# Mutating a minibinder against a Jatrophihabitans DNA methyltransferase

A lone tryptophan sat among the helices and loops of the binding site on this target, a DNA methyltransferase from Jatrophihabitans, or possibly one domain of it.

Target sequence: MALHQAILRCVESIPRGRVMSYGDIAEYCGANTPRLVGHVLRVDGGTVPWHRVVRADGSLATHKSDHQRELLEVEGVRFRGERVDIARYRWDGAQSTVARSRASCSRSSCSATGTA

Starting minibinder, 76 residues: SRFREEFYRLRNRFPEMFDRMEEIARRRGGIELFNVYRVMRRRGVDFDELYEFYRRSRRRFEKVIRHYVRLARELF

In silico complex, binder last:
């Protein structure tokens, strides 16, 4: 339940015109598998911007792709064929909670604060 | 309010698109267009990009509006 809510909060924080992969969210929230993220969004994601979540290669989920592309495009996200250019639109997650994330980030993924 | 002033401004710029959005909002759930607009704006929809979308494909545009009408109904 706590992990469930963490996933929903992470997705809600993704800015317009940015995306995260299922794996990005799993890693950010401490989930063991990206499949759990997909499940949470399917059962509880109706009010969060689930359309901003894509596969790691930028492809869309088959069932949700009926209008996911349209929702991303109206936010300015561009596609290369059937895939989002995820390197260009990927949200790093750390910027929305600068004070709290800097402490956390400097411990692990951001290394020491010397890179900030 | 700021939201309402921007709504009028955008409606004057894109009158046909907003009329279409209003028709969809009424048909799909009897919800006022202004409330759909508030949700779309809060989600960061770019209305210039939306208008480009409206011009390219009415069918795909309608899918986007249905999504936000549904979301607006769930948030009230």
């Amino acid at each position: 339940m706590a992990l469930h809510q963490a996933i929903l909060r992470c997705v809600e924080s993704i800015p317009r015109g940015r995306v995260m992969s299922y794996g990005d969210i799993a890693e950010y929230c401490g989930a063991n598998t990206p499949r759990l993220v997909g499940h949470v969004l399917r059962v509880d994601g109706g009010t969060v911007p689930w359309h901003r979540v894509v596969r790691a290669d930028g492809s869309l989920a088959t069932h949700k792709s009926d209008h996911q592309r349209e929702l991303l495009e109206v936010e300015g996200v561009r596609f290369r064929g059937e895939r989002v250019d995820i390197a260009r639109y990927r949200w790093d997650g750390a910027q929305s909670t600068v004070a709290r994330s800097r402490a956390s980030c400097s411990r692990s993924s951001c290394s020491a604060t010397g890179t900030a | 309010s700021r939201f309402r002033e921007e709504f009028y401004r955008l409606r004057n710029r894109f009158p046909e698109m907003f009329d279409r959005m209003e028709e969809i909002a009424r048909r799909r759930g009897g919800i006022e267009l202004f409330n759909v607009y508030r949700v779309m704006r809060r989600r960061g929809v770019d209305f210039d990009e939306l208008y480009e979308f409206y011009r390219r494909s009415r069918r795909r545009f309608e899918k986007v509006i249905r999504h936000y009408v549904r979301l607006a109904r769930e948030l009230f």

All structures and effects on binding here were computed, making them plausible estimates rather than measurements. Each round mutated the running best, initially the starting design, and was judged against it.

## Round 1: V64M and E74S

Predicted affinity fell with V64M and E74S. In the binder's last helix, Val64 had nestled against target Glu70, Leu71 and Val74, while Glu74 grazed target Gly46 and Thr47. The variant could not be placed reliably, and neither mutation could be blamed individually.

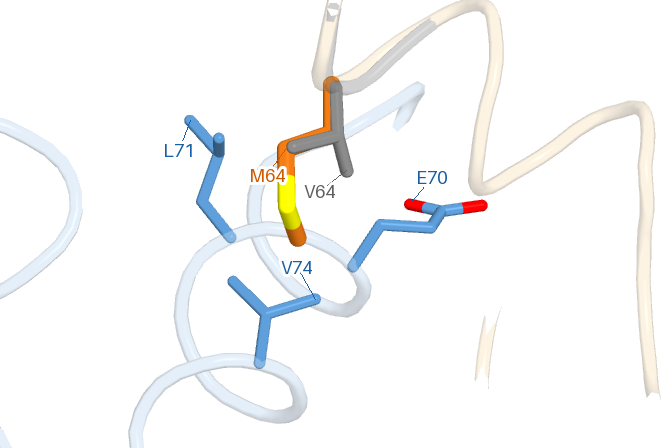
V64M overlaid on the earlier pose, with the old side chain gray, the new one orange, and target Glu70, Leu71 and Val74 blue. Here and below, any dashes link polar atoms that lie close in one sampled model; the text goes by what most predictions agree on, which may be fewer bonds.

## Round 2: H67E

H67E had a negative predicted effect. Binder His67, in the same helix, had rested against target Trp50 and Leu71; with glutamate, the pose became uncertain. A negative charge probably suited these hydrophobic neighbours poorly.

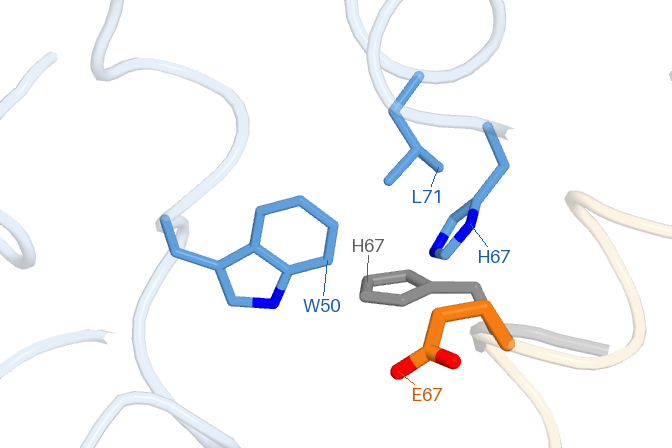
H67E overlaid on the earlier pose, with target Trp50, His67 and Leu71.

## Round 3: F53M

The F53M variant was predicted to bind much more tightly and became the running best. In the binder's penultimate helix, Phe53 had contacted target Glu70, Glu73 and Val74. Methionine kept Glu70 and Val74, while binder Glu49 newly reached target Gly76. A flexible hydrophobic chain may have let the helix settle better than a rigid ring did.

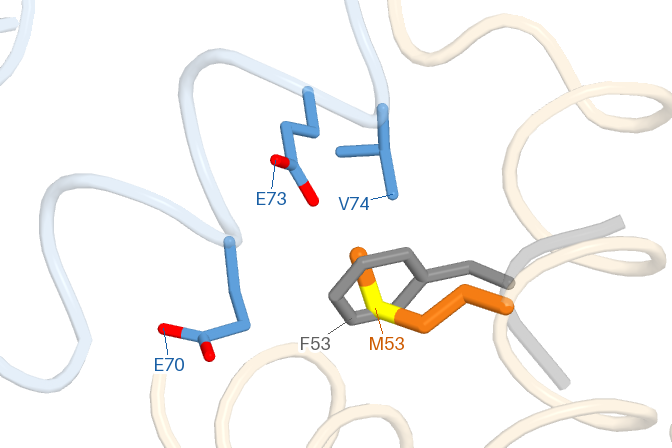
F53M with target Glu70, Glu73 and Val74.

## Round 4: E49D and Y68F

Pairing E49D with Y68F sharply lowered predicted affinity. Binder Glu49 had touched target Val74 and Gly76, and binder Tyr68 had leaned on target Leu71. No dependable arrangement emerged, whether because of the shorter acid, the missing hydroxyl or both.

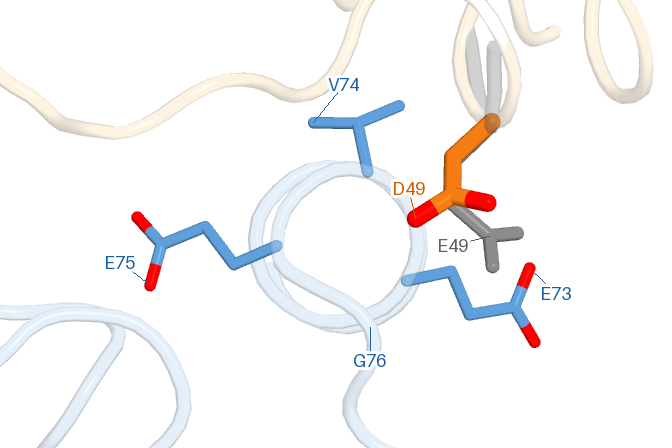
E49D overlaid on the earlier pose, with target Glu73 through Gly76.

## Round 5: V45Y and E74S

With V45Y and E74S, predicted binding was much weaker. Val45, in a binder loop, had met target Val74, while binder Glu74 only brushed target Thr47. The new pose was doubtful. Tyrosine may have crowded the loop, though its effect was not isolated.

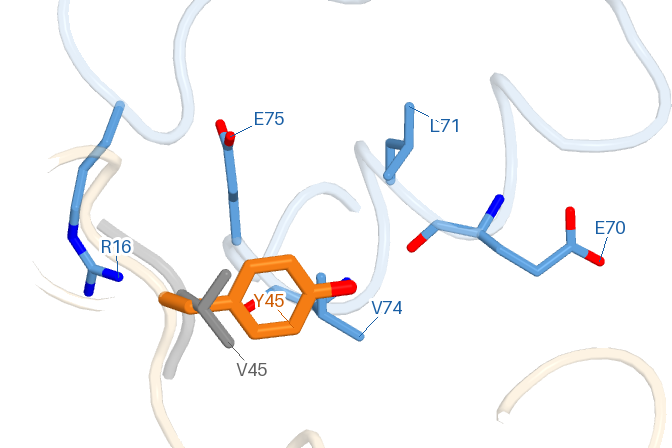
V45Y overlaid on the earlier pose, with target Arg16, Val74 and Glu75.

## Round 6: E74K

Predicted affinity dropped steeply with E74K. Near the binder's end, lysine lay against target Thr47, which glutamate had scarcely reached. This fuller contact did not explain the loss.

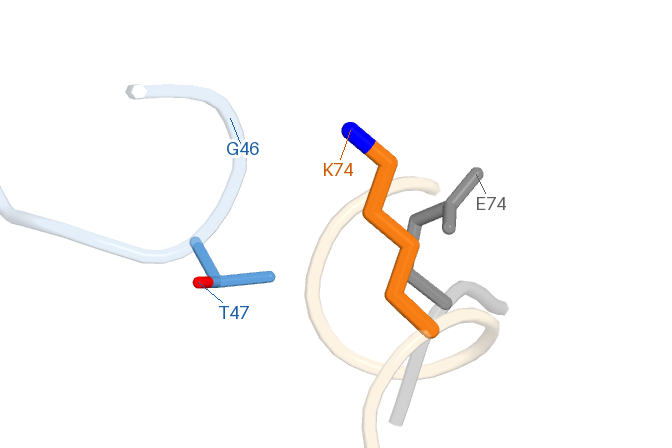
E74K with target Gly46 and Thr47.

## Round 7: L71V

L71V weakened predicted binding. Binder Leu71 had pressed against target Thr47, whereas valine only skimmed it and Gly46. Binder Glu74 and Leu75 gained contact with that threonine, but binder Glu49 lost target Gly76. Valine was probably too short to cover the target loop.

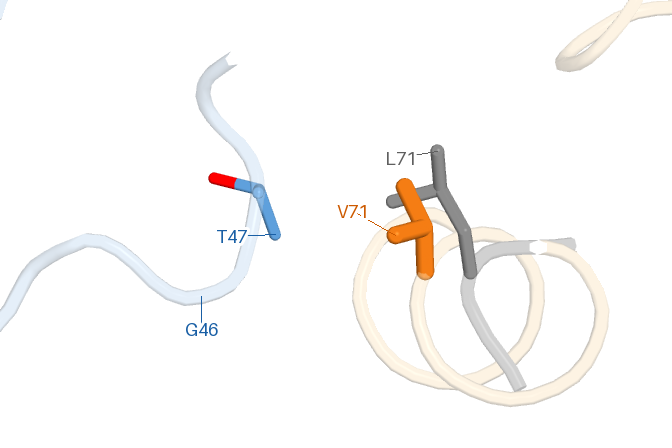
L71V with target Gly46 and Thr47.

## Round 8: R60Q

The predicted effect of R60Q was strongly negative. From the last helix, binder Arg60 had formed salt bridges with target Glu70 and Glu73, despite the nearby positive charge of target Arg69. Neutral glutamine could form no such bridges, a likely reason the pose became unreliable.

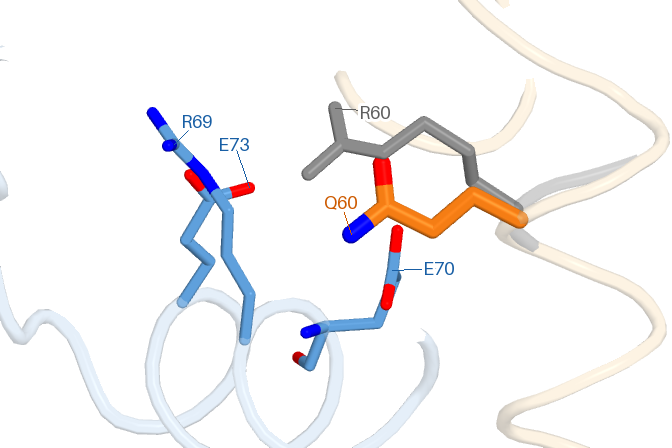
R60Q overlaid on the earlier pose, with target Arg69, Glu70 and Glu73.

## Round 9: L50F

After L50F, the binder was predicted to bind far more weakly. Its Leu50, in the penultimate helix, had touched target Val74; phenylalanine left the placement unresolved. Both were hydrophobic, suggesting that the ring's size or shape was the problem.

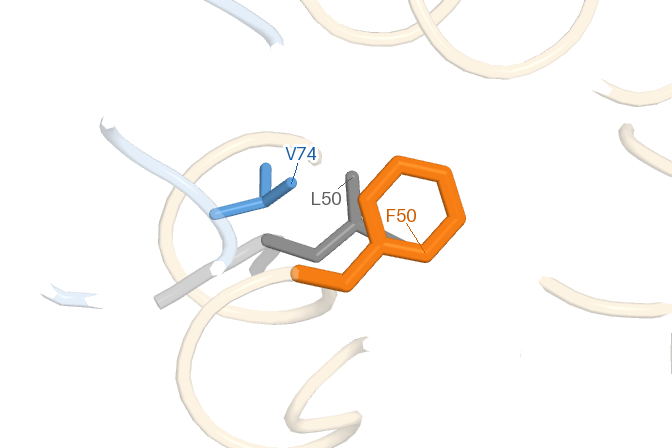
L50F with target Val74.

## Round 10: V45W

V45W brought a large fall in predicted affinity. The contact between binder Val45 and target Val74 gave way to an uncertain pose. As with tyrosine, the loop seemed to lack room for an aromatic ring.

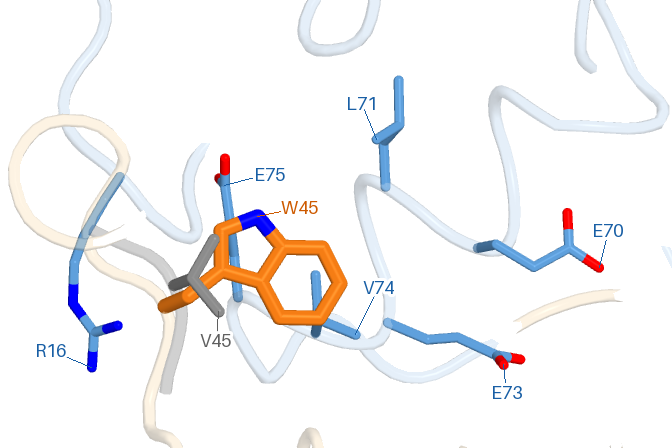
V45W overlaid on the earlier pose, with target Arg16, Val74 and Glu75.

## Round 11: H67S

H67S made predicted binding much weaker. The binder lost the ring that had met target Trp50 and Leu71, and had no clear placement. Since neutral serine and charged glutamate both fared poorly, the ring itself probably mattered.

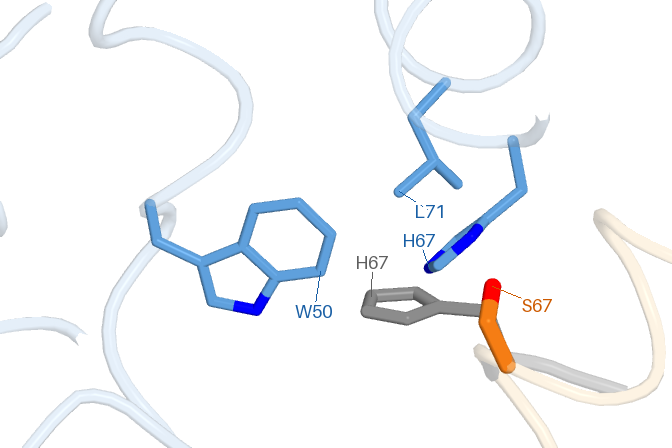
H67S overlaid on the earlier pose, with target Trp50, His67 and Leu71.

## Round 12: V64M

On its own, V64M had a strongly negative predicted effect. Binder Val64 had fitted against target Glu70, Leu71 and Val74, but methionine gave no trustworthy pose. The long side chain that suited position 53 apparently needed more space than this spot offered.

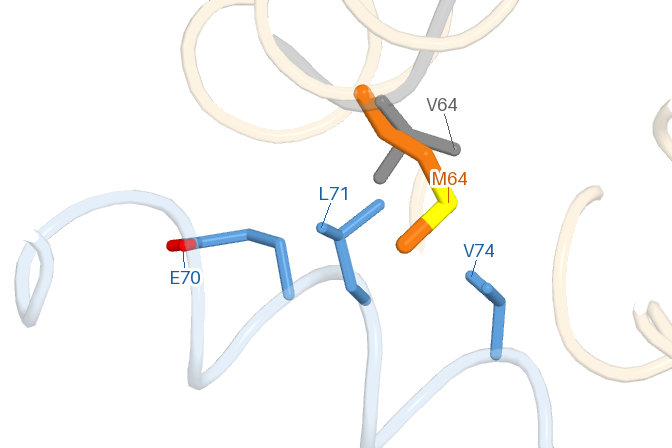
V64M overlaid on the earlier pose, with target Glu70, Leu71 and Val74.

## Round 13: E49R

Predicted affinity rose with E49R, which joined F53M in the running best. Arginine kept the contact with target Gly76, lost target Val74 and approached the like-charged target Arg78. These contacts did not explain the gain, though removing an acid near target Glu73 and Glu75 may have helped.

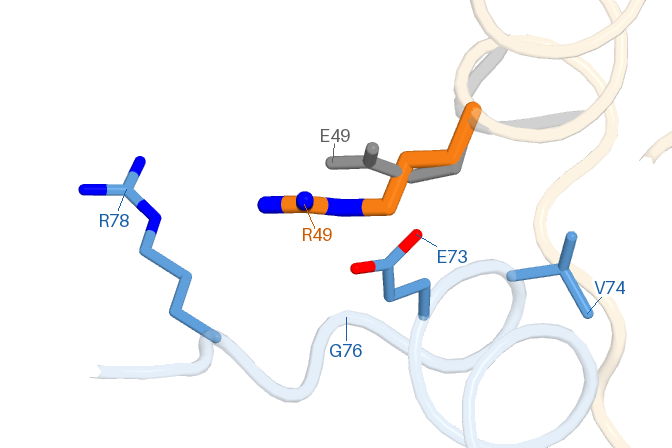
E49R with target Glu73, Val74, Gly76 and Arg78.

## Round 14: R43K and R60E

Together, R43K and R60E greatly weakened predicted binding. Binder Arg43 had hydrogen-bonded to the backbone of target Thr47 and shared a backbone hydrogen bond with target Arg52. Binder Arg60 had paired with target Glu70 and Glu73, which glutamate would probably repel. Either mutation could have caused the poorly defined pose.

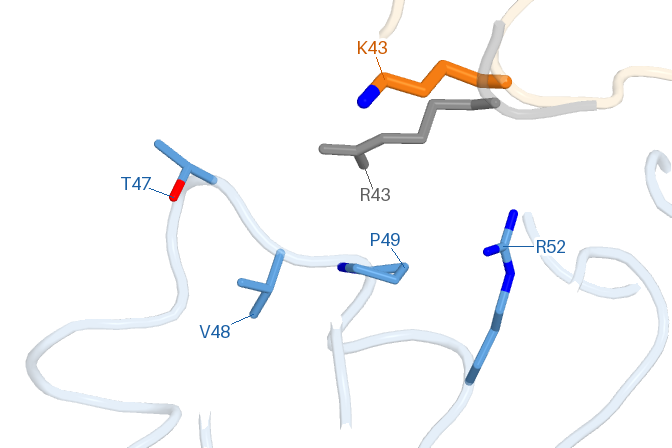
R43K with target Thr47, Val48, Pro49 and Arg52.

## Round 15: L75Y

L75Y sent predicted affinity sharply down. Like leucine, tyrosine at the binder's tip only grazed target Thr47, while binder Glu74 gained contact with that residue. The contacts offered no clear explanation.

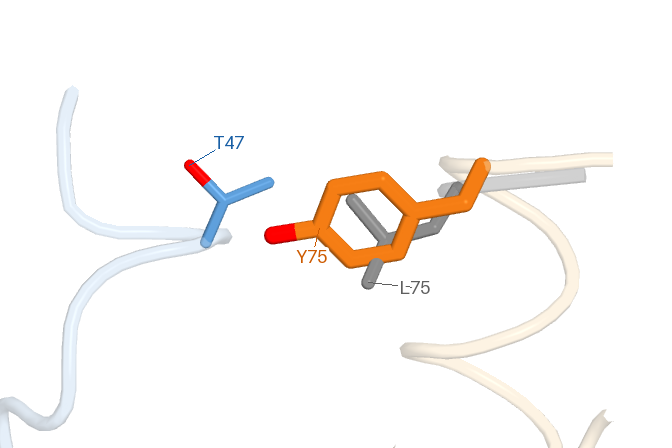
L75Y with target Thr47.

## Round 16: R43L and Y68T

The variant carrying R43L and Y68T was predicted to bind far more weakly. Leucine lacked the hydrogen-bonding side chain of binder Arg43, which had sat by target Thr47, and threonine lacked the ring that binder Tyr68 had laid against target Leu71. Placement was uncertain, and the two effects were inseparable.

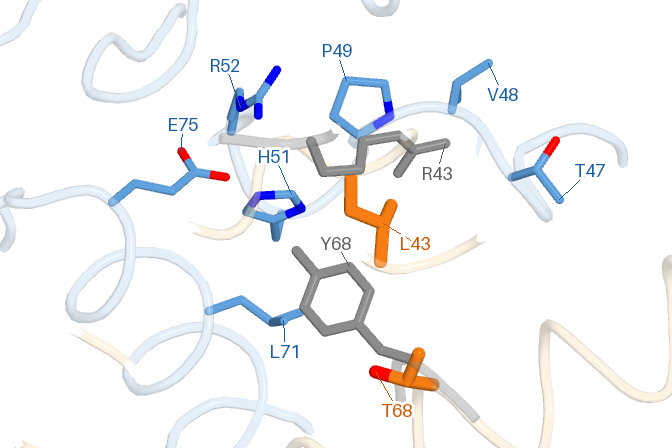
R43L and Y68T with target Thr47, Pro49, Arg52 and Leu71.

## Round 17: R49L and E74K

The predicted effect of R49L with E74K was positive, and both entered the running best. Binder Leu49 contacted target Val74 instead of Gly76, and binder Lys74 met target Thr47 more fully than glutamate had.

Leucine plausibly helped by supplying a hydrophobic contact and ending the repulsion from target Arg78. E74K alone had fared badly, but in an earlier design, and R49L was never tried alone, so the credit belonged to the pair.

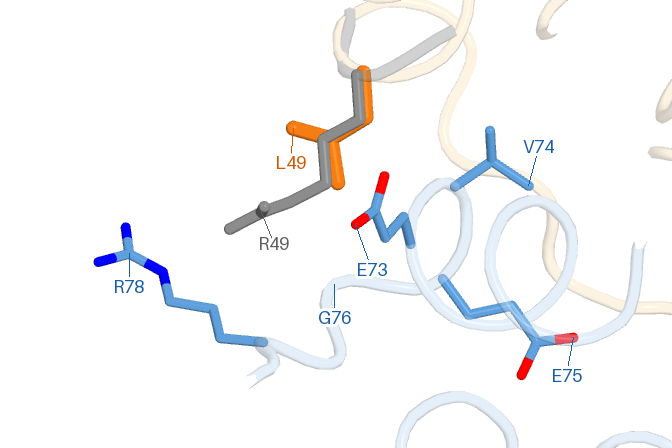
R49L with target Val74, Gly76 and Arg78.

## Round 18: V45N and V64F

Predicted affinity fell a long way with V45N and V64F. Both binder valines had touched target Val74, with Val64 also meeting target Glu70 and Leu71. No convincing pose remained, perhaps because asparagine was too polar, phenylalanine too bulky, or both.

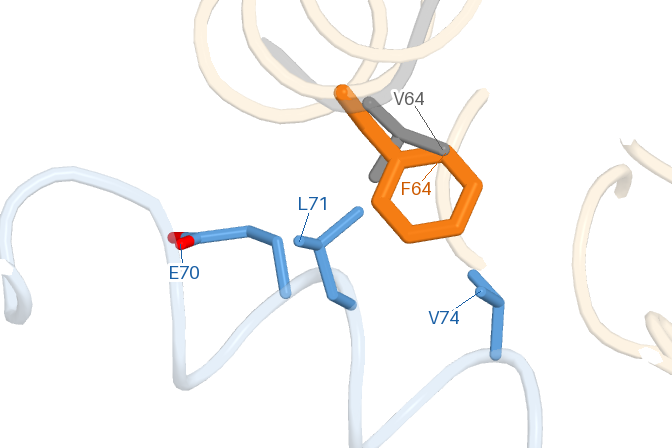
V64F overlaid on the earlier pose, with target Glu70, Leu71 and Val74.

## Round 19: G44Y and R60D

G44Y with R60D had a large negative predicted effect. In the binder loop, Gly44 had lightly touched target Arg16, Val74 and Glu75, and tyrosine may not have fitted. Aspartate put an acid where binder Arg60 had bridged target Glu70 and Glu73. Either change could have left the pose in doubt.

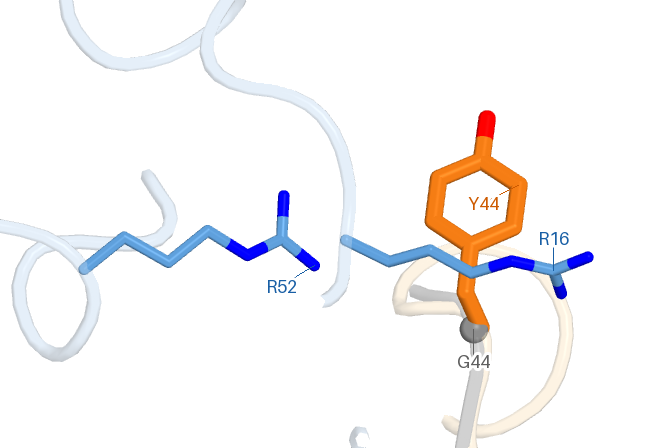
G44Y overlaid on the earlier pose, with target Arg16 and Arg52.

## The design with F53M, E49L and E74K

The overall best came from round 17 and was predicted to bind much more tightly than the start.

Final sequence: SRFREEFYRLRNRFPEMFDRMEEIARRRGGIELFNVYRVMRRRGVDFDLLYEMYRRSRRRFEKVIRHYVRLARKLF

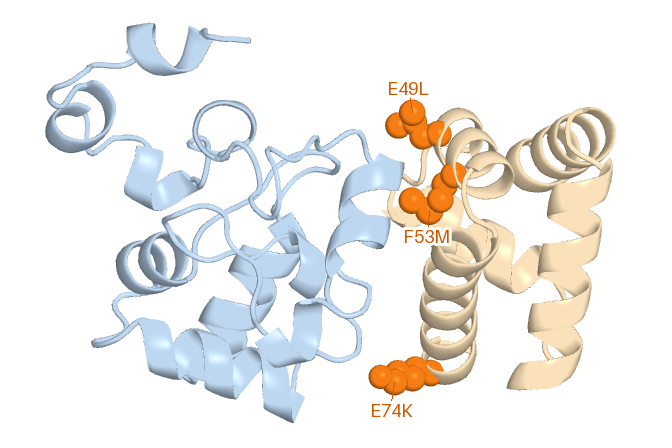
The final complex, with the target pale blue, the binder pale orange and the side chains changed from the start as orange spheres.

## What this target wanted from a binder

The predictions favored a close-fitting, nonaromatic hydrophobic cluster around target Val74: compact valines at binder positions 45 and 64, leucines at 49 and 50, and flexible methionine at 53. Beside it, the rings of binder His67 and Tyr68 covered target Leu71, with the histidine also meeting target Trp50 and hydrogen-bonding to target His67.

Around this core, the favored design set positive charge against the target's acidic helix, with binder Arg60 bridging to target Glu70 and Glu73, and binder Lys63 to Glu70. At target Thr47, it kept a hydrogen bond from binder Arg43 and the reach of binder Leu71.

The predictions disfavored extra bulk at binder positions 45, 50, 64 and 75, a shorter side chain at 71, and loss of the histidine at 67 or the positive charge at 60. Positions 43, 44 and 68 were changed only in pairs, so the case for preserving them was less certain, and lysine at 74 was favored only alongside leucine at 49.